Editing a minibinder against a prolyl 4-hydroxylase domain protein

The target was the prolyl 4-hydroxylase alpha subunit Fe(2+) 2OG dioxygenase domain-containing protein from bacterium TMED264.

Target sequence, possibly a single domain: MQIIDDFLDYEEFQILKSEIMNPVFDWNYVPMTDSIEEKSNKFSGQFVHLAYSNCVPRTTFFNKLLPVLNRLDVTTLNRVKLNLQPRTEKIVKGLFHTDLGGDMDEETMKTWTTSVYYINTNDGYTEFENGEKVKSAENRIVKFQSNLKHRGTTCTDEQTRVVINFNYLPLHKRI

Starting binder sequence: MSEEEKEKFLKKMKSLAKEIIKGIKKAIKSSDKDALLELSVLQNELIKLSFEFRDKFPDYDKDALAKFLERVD

Folding the sequences together gives this model.
């Protein structure tokens, strides 16, 4: 697992953040009842922007991510997805999962890389099964082998928690 | 734009998607950097073609394109 702060140049990051955080940015609502640890929690879902899947960009916003993809040394993308989770009174945790899932065995998942890019600073985090937590800090990225089970949380101290999830094959494995 | 031109464009994109999927399996097994670089070239070409297709056929359903490319058979 590798954590890099100030991943993009400051000005590049601020431009990207301003577009994602703009009121006109396209989000699709997804109920979270099946993806939270406590199913009795009445917290309503999250918002998703699917930028890339099935070998093709899904939106024109994908072009704004090319500087990030270049910095990640991407050779092959599996999926690029943005998540927005509205604030909750208390931290709400998702379920532990892998992004690639399905039929893919663990040895194959180890060849893929998952990265979480944090768009805004807040008290939410990404948690791994070993209890390690990566706090949301703007312009921070965490890179890890895709076999590592992880989960996101909500935040309590900002209106939203926003991240970008990348699943890809890099040219150089440095994790 | 003719339906024939659209069909040819879609077939080219589908063929490239199939080549990428096949190449991923090979690259993972071999851990070969040359195979990874070839995949990068193929993926960049398909990304470029997908935007060219959308420019040429702006009324084509964006979700239909992704669904069409998803089929592996």
């Amino acid at each position: 697992m590798q954590i890099i702060d100030d991943f993009l140049d400051y000005e590049e990051f601020q431009i990207l953040k301003s577009e994602i955080m703009n009121p006109v940015f396209d989000w699709n609502y997804v109920p979270m009842t099946d993806s939270i640890e406590e199913k009795s929690n009445k917290f309503s879902g999250q918002f998703v922007h699917l930028a890339y899947s099935n070998c093709v960009p899904r939106t024109t916003f994908f072009n704004k991510l090319l500087p990030v993809l270049n910095r990640l040394d991407v050779t092959t993308l599996n999926r690029v997805k943005l998540n927005l989770q509205p604030r909750t009174e208390k931290i709400v945790k998702g379920l532990f999962h892998t992004d690639l899932g399905g039929d893919m065995d663990e040895e194959t998942m180890k060849t893929w890389t998952t990265s979480v890019y944090y768009i805004n600073t807040n008290d939410g985090y990404t948690e791994f099964e070993n209890g390690e937590k990566v706090k949301s800090a703007e312009n921070r990225i965490v890179k890890f082998q895709s076999n590592l089970k992880h989960r996101g949380t909500t935040c309590t101290d900002e209106q939203t928690r926003v991240v970008i999830n990348f699943n890809y094959l890099p040219l150089h494995k440095r994790i | 734009m003719s339906e024939e031109e659209k069909e040819k464009f879609l077939k080219k994109m589908k063929s490239l998607a199939k080549e990428i999927i096949k190449g991923i399996k090979k690259a993972i097994k071999s851990s070969d950097k040359d195979a990874l670089l070839e995949l990068s070239v193929l993926q960049n070409e398909l990304i470029k073609l997908s935007f060219e297709f959308r420019d040429k056929f702006p009324d084509y359903d964006k979700d239909a394109l992704a669904k069409f490319l998803e089929r592996v058979d």

Every structure and binding effect described here was computed, and none was measured.

The first trial made two binder edits, L39H and F51S. L39 had only grazed the target's T75 and T76, while F51 had rested against its P57, T60, F62 and N63. The prediction was that, should both edits be made, recognition of the target would deteriorate sharply. The binder shifted its pose, H39 found no lasting partner, and S51 held only a hydrogen bond to target N63. Losing the aromatic ring plausibly hurt, although the two edits were not separated.

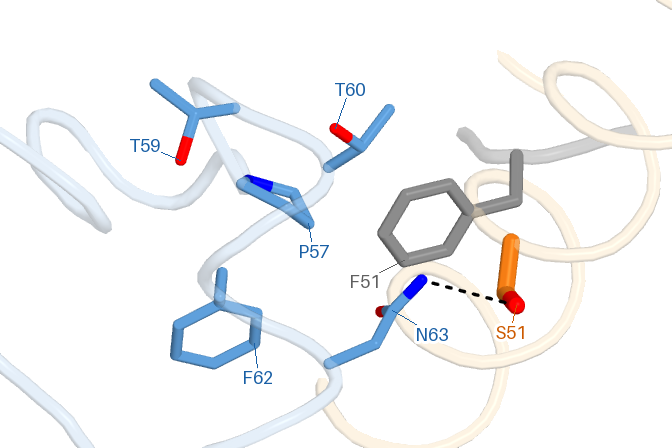
F51S is shown beside target P57, T60, F62 and N63, with the old side chain gray, the new one orange and the target's residues blue. Only one of the repeated predictions is pictured each time, with dashes for its possible hydrogen bonds; the text follows the consensus of the predictions, so the two can differ.

The second trial tried L39E alone, replacing the same leucine near target T75 and T76. The predicted call was greatly reduced binding. The model could not place this variant reliably, so there were no contacts to explain it. Perhaps a carboxylate was costly where the target limited its access to water.

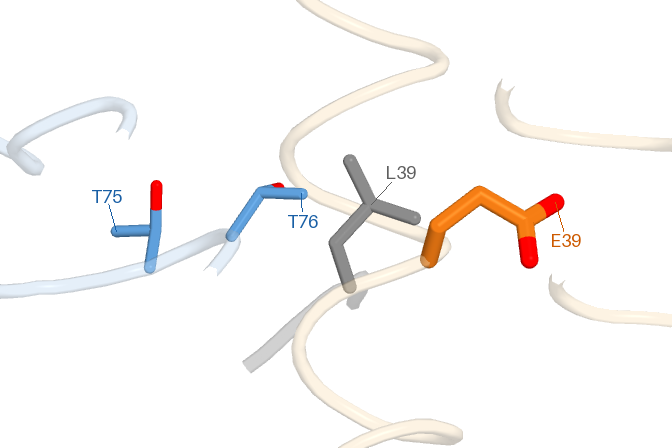
L39E is shown beside target T75 and T76.

The third trial moved along the binder's second helix to S40K. The serine had touched target T75 and shared a backbone hydrogen bond with it. When S40K was introduced into the incumbent, meaning the best design so far, predicted binding improved, and the edit was kept. The lysine still lay against T75, but the backbone bond was gone, as was a hydrogen bond from binder E70 to target N54. The contacts did not account for the gain.

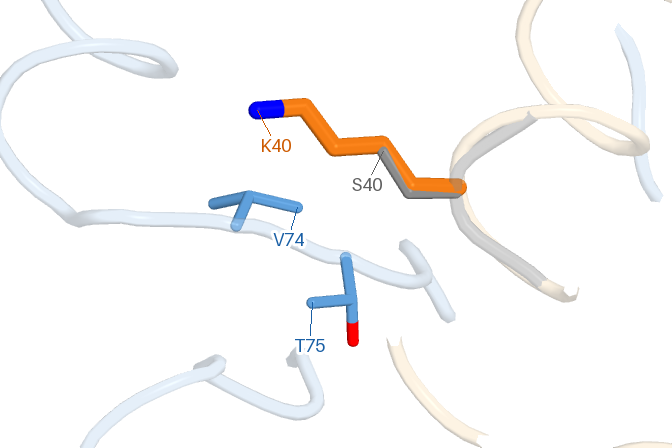
S40K is shown beside target V74 and T75.

The fourth trial was I28Y, in the first helix, where the isoleucine had leaned on target T111 and W112. In this model, the edit appeared to leave the binder far worse at binding. The tyrosine met target T108 and T111 but missed W112, and binder L36 parted from target L169. The ring was probably a poor fit for a space that suited a compact hydrophobic group.

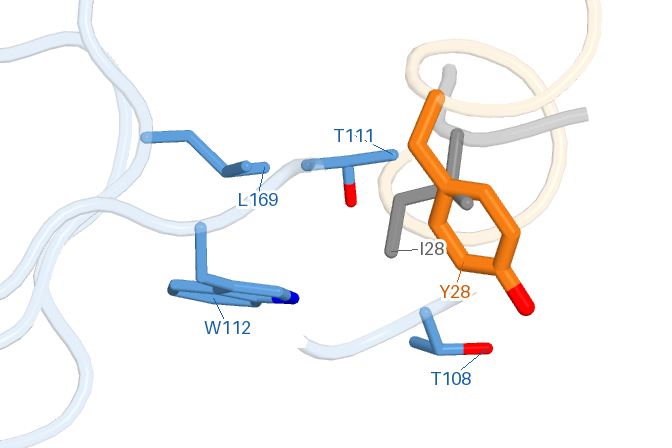
I28Y is shown among target T108, T111, W112 and L169.

The fifth trial combined K40H, I47K and E70F. On the target, K40 had touched T75, I47 had nestled among Y52, P57 and F62, and E70 had skimmed N54. Of the two, incumbent and variant, the better predicted binder was the incumbent by a wide margin. No trustworthy arrangement of the complex emerged. Putting a charge into the hydrophobic patch at binder position 47 was a likely cause, though any of the edits could have contributed.

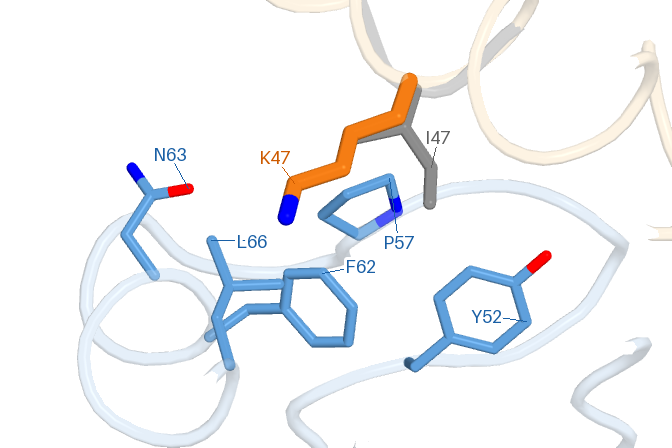
I47K is shown near target Y52, P57 and F62, with the variant laid onto the earlier design's pose.

The sixth trial made E70N, in the third helix, where the glutamate had just reached target N54. Should this edit be made, the model suggested, recognition would continue essentially unaltered. The asparagine settled against N54, but that contact apparently added little, and the edit was not kept.

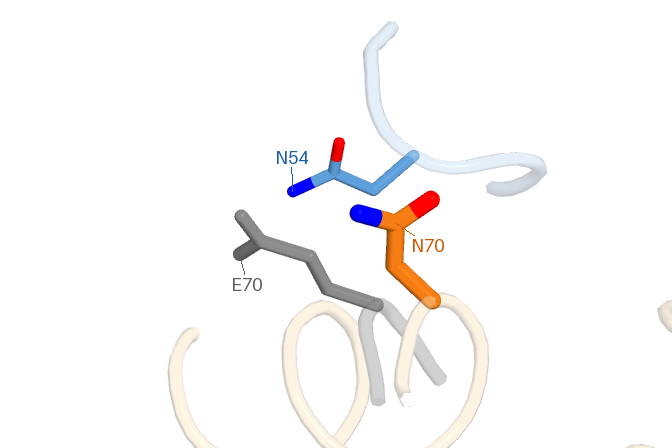
E70N is shown beside target N54.

The seventh trial joined E70N to M1P and N44L. Neither M1 nor N44 of the binder had held a steady contact, and E70 had brushed target N54. The predicted call was no appreciable effect on binding, so the incumbent stayed. N70 again met N54, while P1 and L44 remained unengaged, which probably explained their lack of influence.

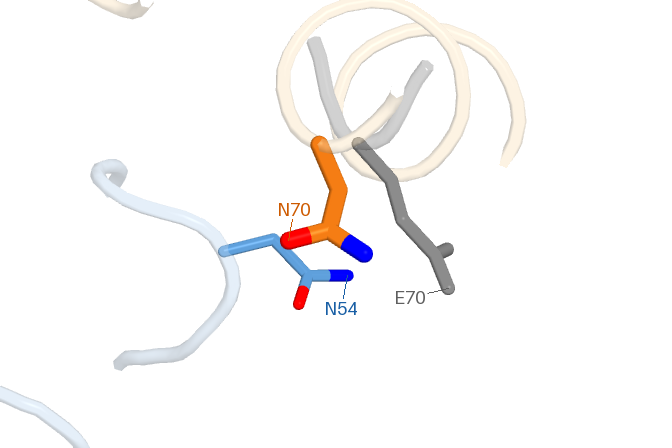
E70N, one of this trial's edits, is shown with target N54.

The eighth trial paired I21K with K62W. Binder I21 had lacked a regular partner, and K62 had only glanced off target R58. When the pair was introduced into the incumbent, computed binding improved, and both edits were carried forward. K21 reached target C55, while W62 spread over target P57, R58 and T59 and hydrogen-bonded to T60. Binder E70 also regained its bond to target N54. A broad indole ring plausibly suited this stretch, but neither edit could be credited alone.

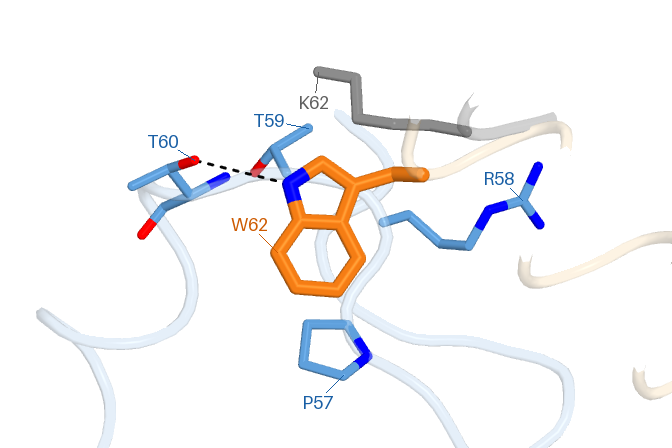
K62W is shown with target P57, R58, T59 and T60.

The ninth trial made K40E, F51L and D63Y. In the incumbent, K40 had lain on target T75 with the backbone bond restored, F51 had covered target P57, T60, F62 and N63, and D63 had formed a salt bridge with target R58. In this model, the edits appeared to leave the binder much worse at binding. E40 kept its packing without the bond, L51 reached only P57 and N63, and Y63 scarcely met R58. The smaller hydrophobic footprint and the missing charge pair may both have mattered.

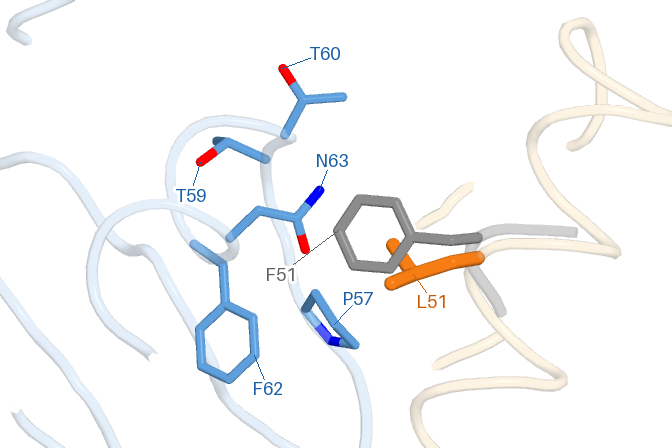
F51L is shown with target P57, T60, F62 and N63.

The tenth trial brought A17S, L36I and S50D. Binder L36 had sat against target T75, L169 and L171, whereas A17 had lightly touched target C55, and S50 target V56 and P57. Between incumbent and variant, the better computed binder was the incumbent, by far. The variant's placement was too uncertain to interpret. A differently branched side chain at 36, or an acid beside nonpolar residues at 50, could have been responsible.

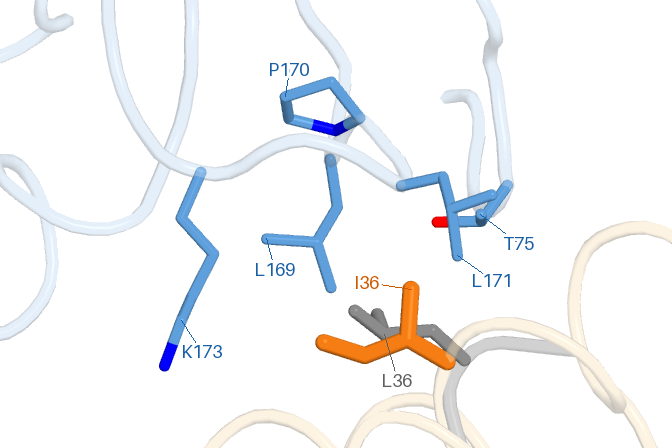
L36I is shown among target T75, L169, P170 and L171.

The eleventh trial applied I28Y to the current incumbent, whose isoleucine had contacted target T108, T111 and W112. Should the edit be made here, recognition was expected to deteriorate. The tyrosine retained only T108, and binder Q43 lost a hydrogen bond to target T76. The penalty was smaller than before, but both versions gave up W112, which suggested that this contact mattered.

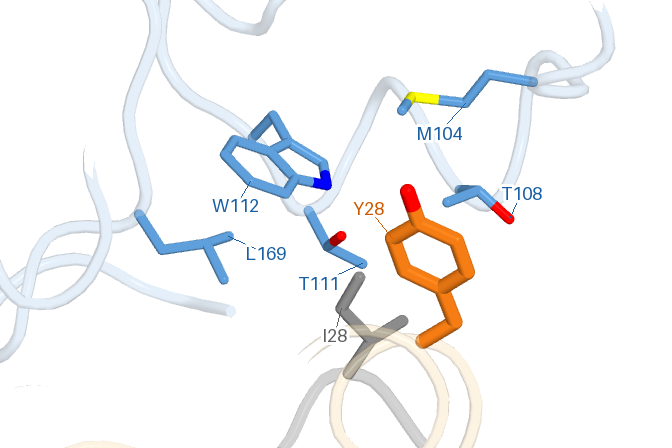
I28Y is shown with target M104, T108, T111, W112 and L169.

The twelfth trial combined F9Y, Q43T and E70N. Binder F9 had made no consistent contact. Q43 had touched target T76 and L77, hydrogen-bonding to the former and to the backbone of the latter, and E70 had touched and bonded to target N54. When these edits entered the incumbent, modelled binding improved, and all three were kept. Y9 stayed unengaged. T43 bonded to target T76 and the backbone of T75, while binder K40 gave up its own backbone bond there, and N70 bonded to the backbone of N54. Since E70N had been neutral earlier, the short, polar threonine was a tempting explanation, but it was never tested alone.

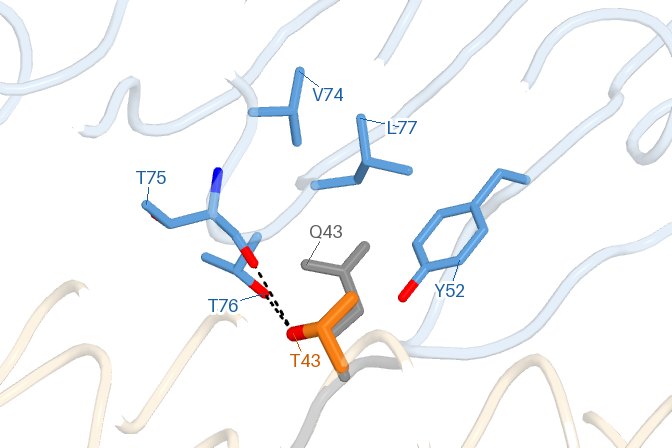
Q43T is shown among target Y52, T75, T76 and L77.

The thirteenth trial made I24V and L65F. Binder I24 had spanned target T76 and W112, and L65 had rested on target V56. In this model, the pair appeared to leave the binder no better or worse, and it was set aside. V24 kept only W112, F65 had no stable contact, and binder W62 lost much of its hold. New packing by binder L46 and S50, on target V56 and P57 respectively, may have compensated.

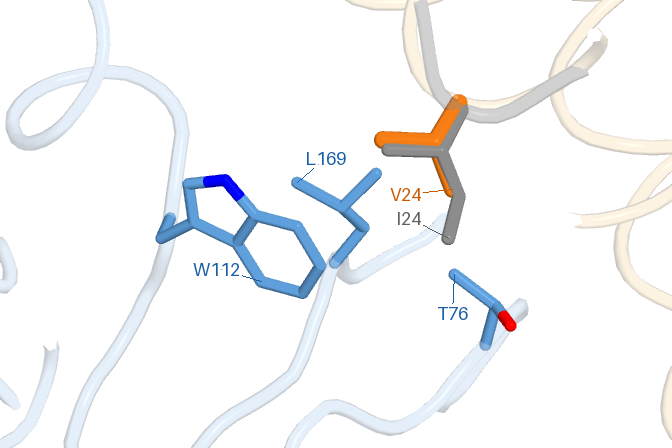
I24V is shown with target T76, W112 and L169.

The fourth helical turn was not the only place to meet target V56: binder L69 had also lain against it, and the fourteenth trial made L69V. Of incumbent and variant, neither was predicted to be the better binder, so the leucine stayed. The valine still reached V56. Binder L65 let go of that residue as L46 took it up, suggesting that nearby hydrophobic side chains could share the job.

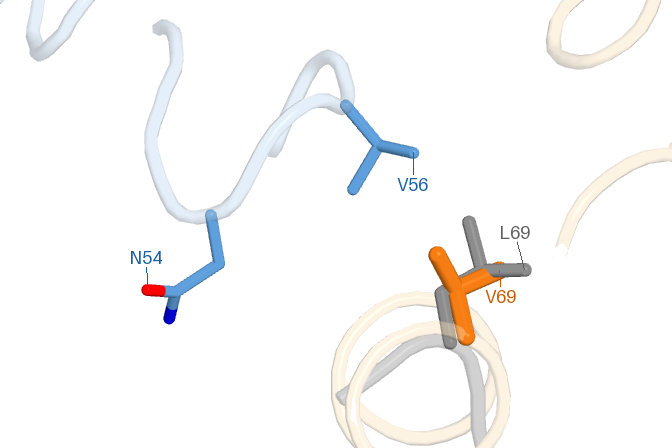
L69V is shown beside target N54 and V56.

The fifteenth trial tested N44L alone, at a binder position with no persistent target contact. The predicted call was essentially unchanged binding, and the edit was dropped. The leucine found no partner either, so this position probably lay outside the working interface.

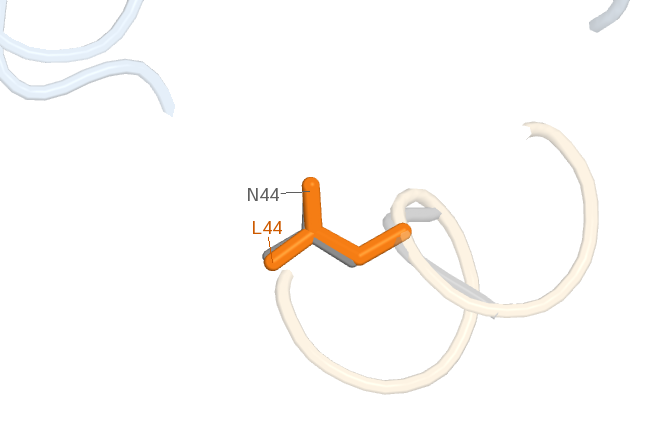
N44L is shown with no target residue close enough to be drawn.

The best design overall was therefore the one from the twelfth trial, carrying F9Y, I21K, S40K, Q43T, K62W and E70N. It was predicted to bind far better than the starting design, and its interface was modelled with confidence.

Final binder sequence: MSEEEKEKYLKKMKSLAKEIKKGIKKAIKSSDKDALLELKVLTNELIKLSFEFRDKFPDYDWDALAKFLNRVD

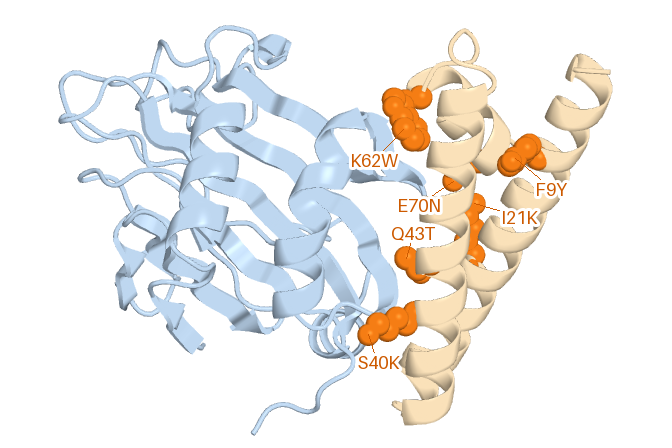
The final complex is shown with the target pale blue, the binder pale orange and the side chains that differ from the start as orange spheres.

Taken together, the predictions favored hydrophobic packing in two regions. In one, binder I47 and the aromatic F51 covered the target's surface around P57 and F62, with L65 and L69 on neighboring V56. In the other, the aliphatic I24 and I28 met target W112, while L36 met target L169 and L171. Around these, they favored lysine at binder position 40 against target T75, the only gain traced to a single edit. As parts of combined edits, they also favored tryptophan at 62 over target P57 to T60, lysine at 21 by target C55, and threonine at 43 bonding to target T75 and T76. Binder D63 kept its salt bridge to target R58.

The predictions tolerated the edits tried at binder positions 24, 44, 65 and 69, and asparagine at 70. They disfavored tyrosine at 28 and glutamate at 39. With less certainty, because other edits came along, they also argued against shrinking F51, charging position 47 or 50, reshaping L36, or removing the acid at 63.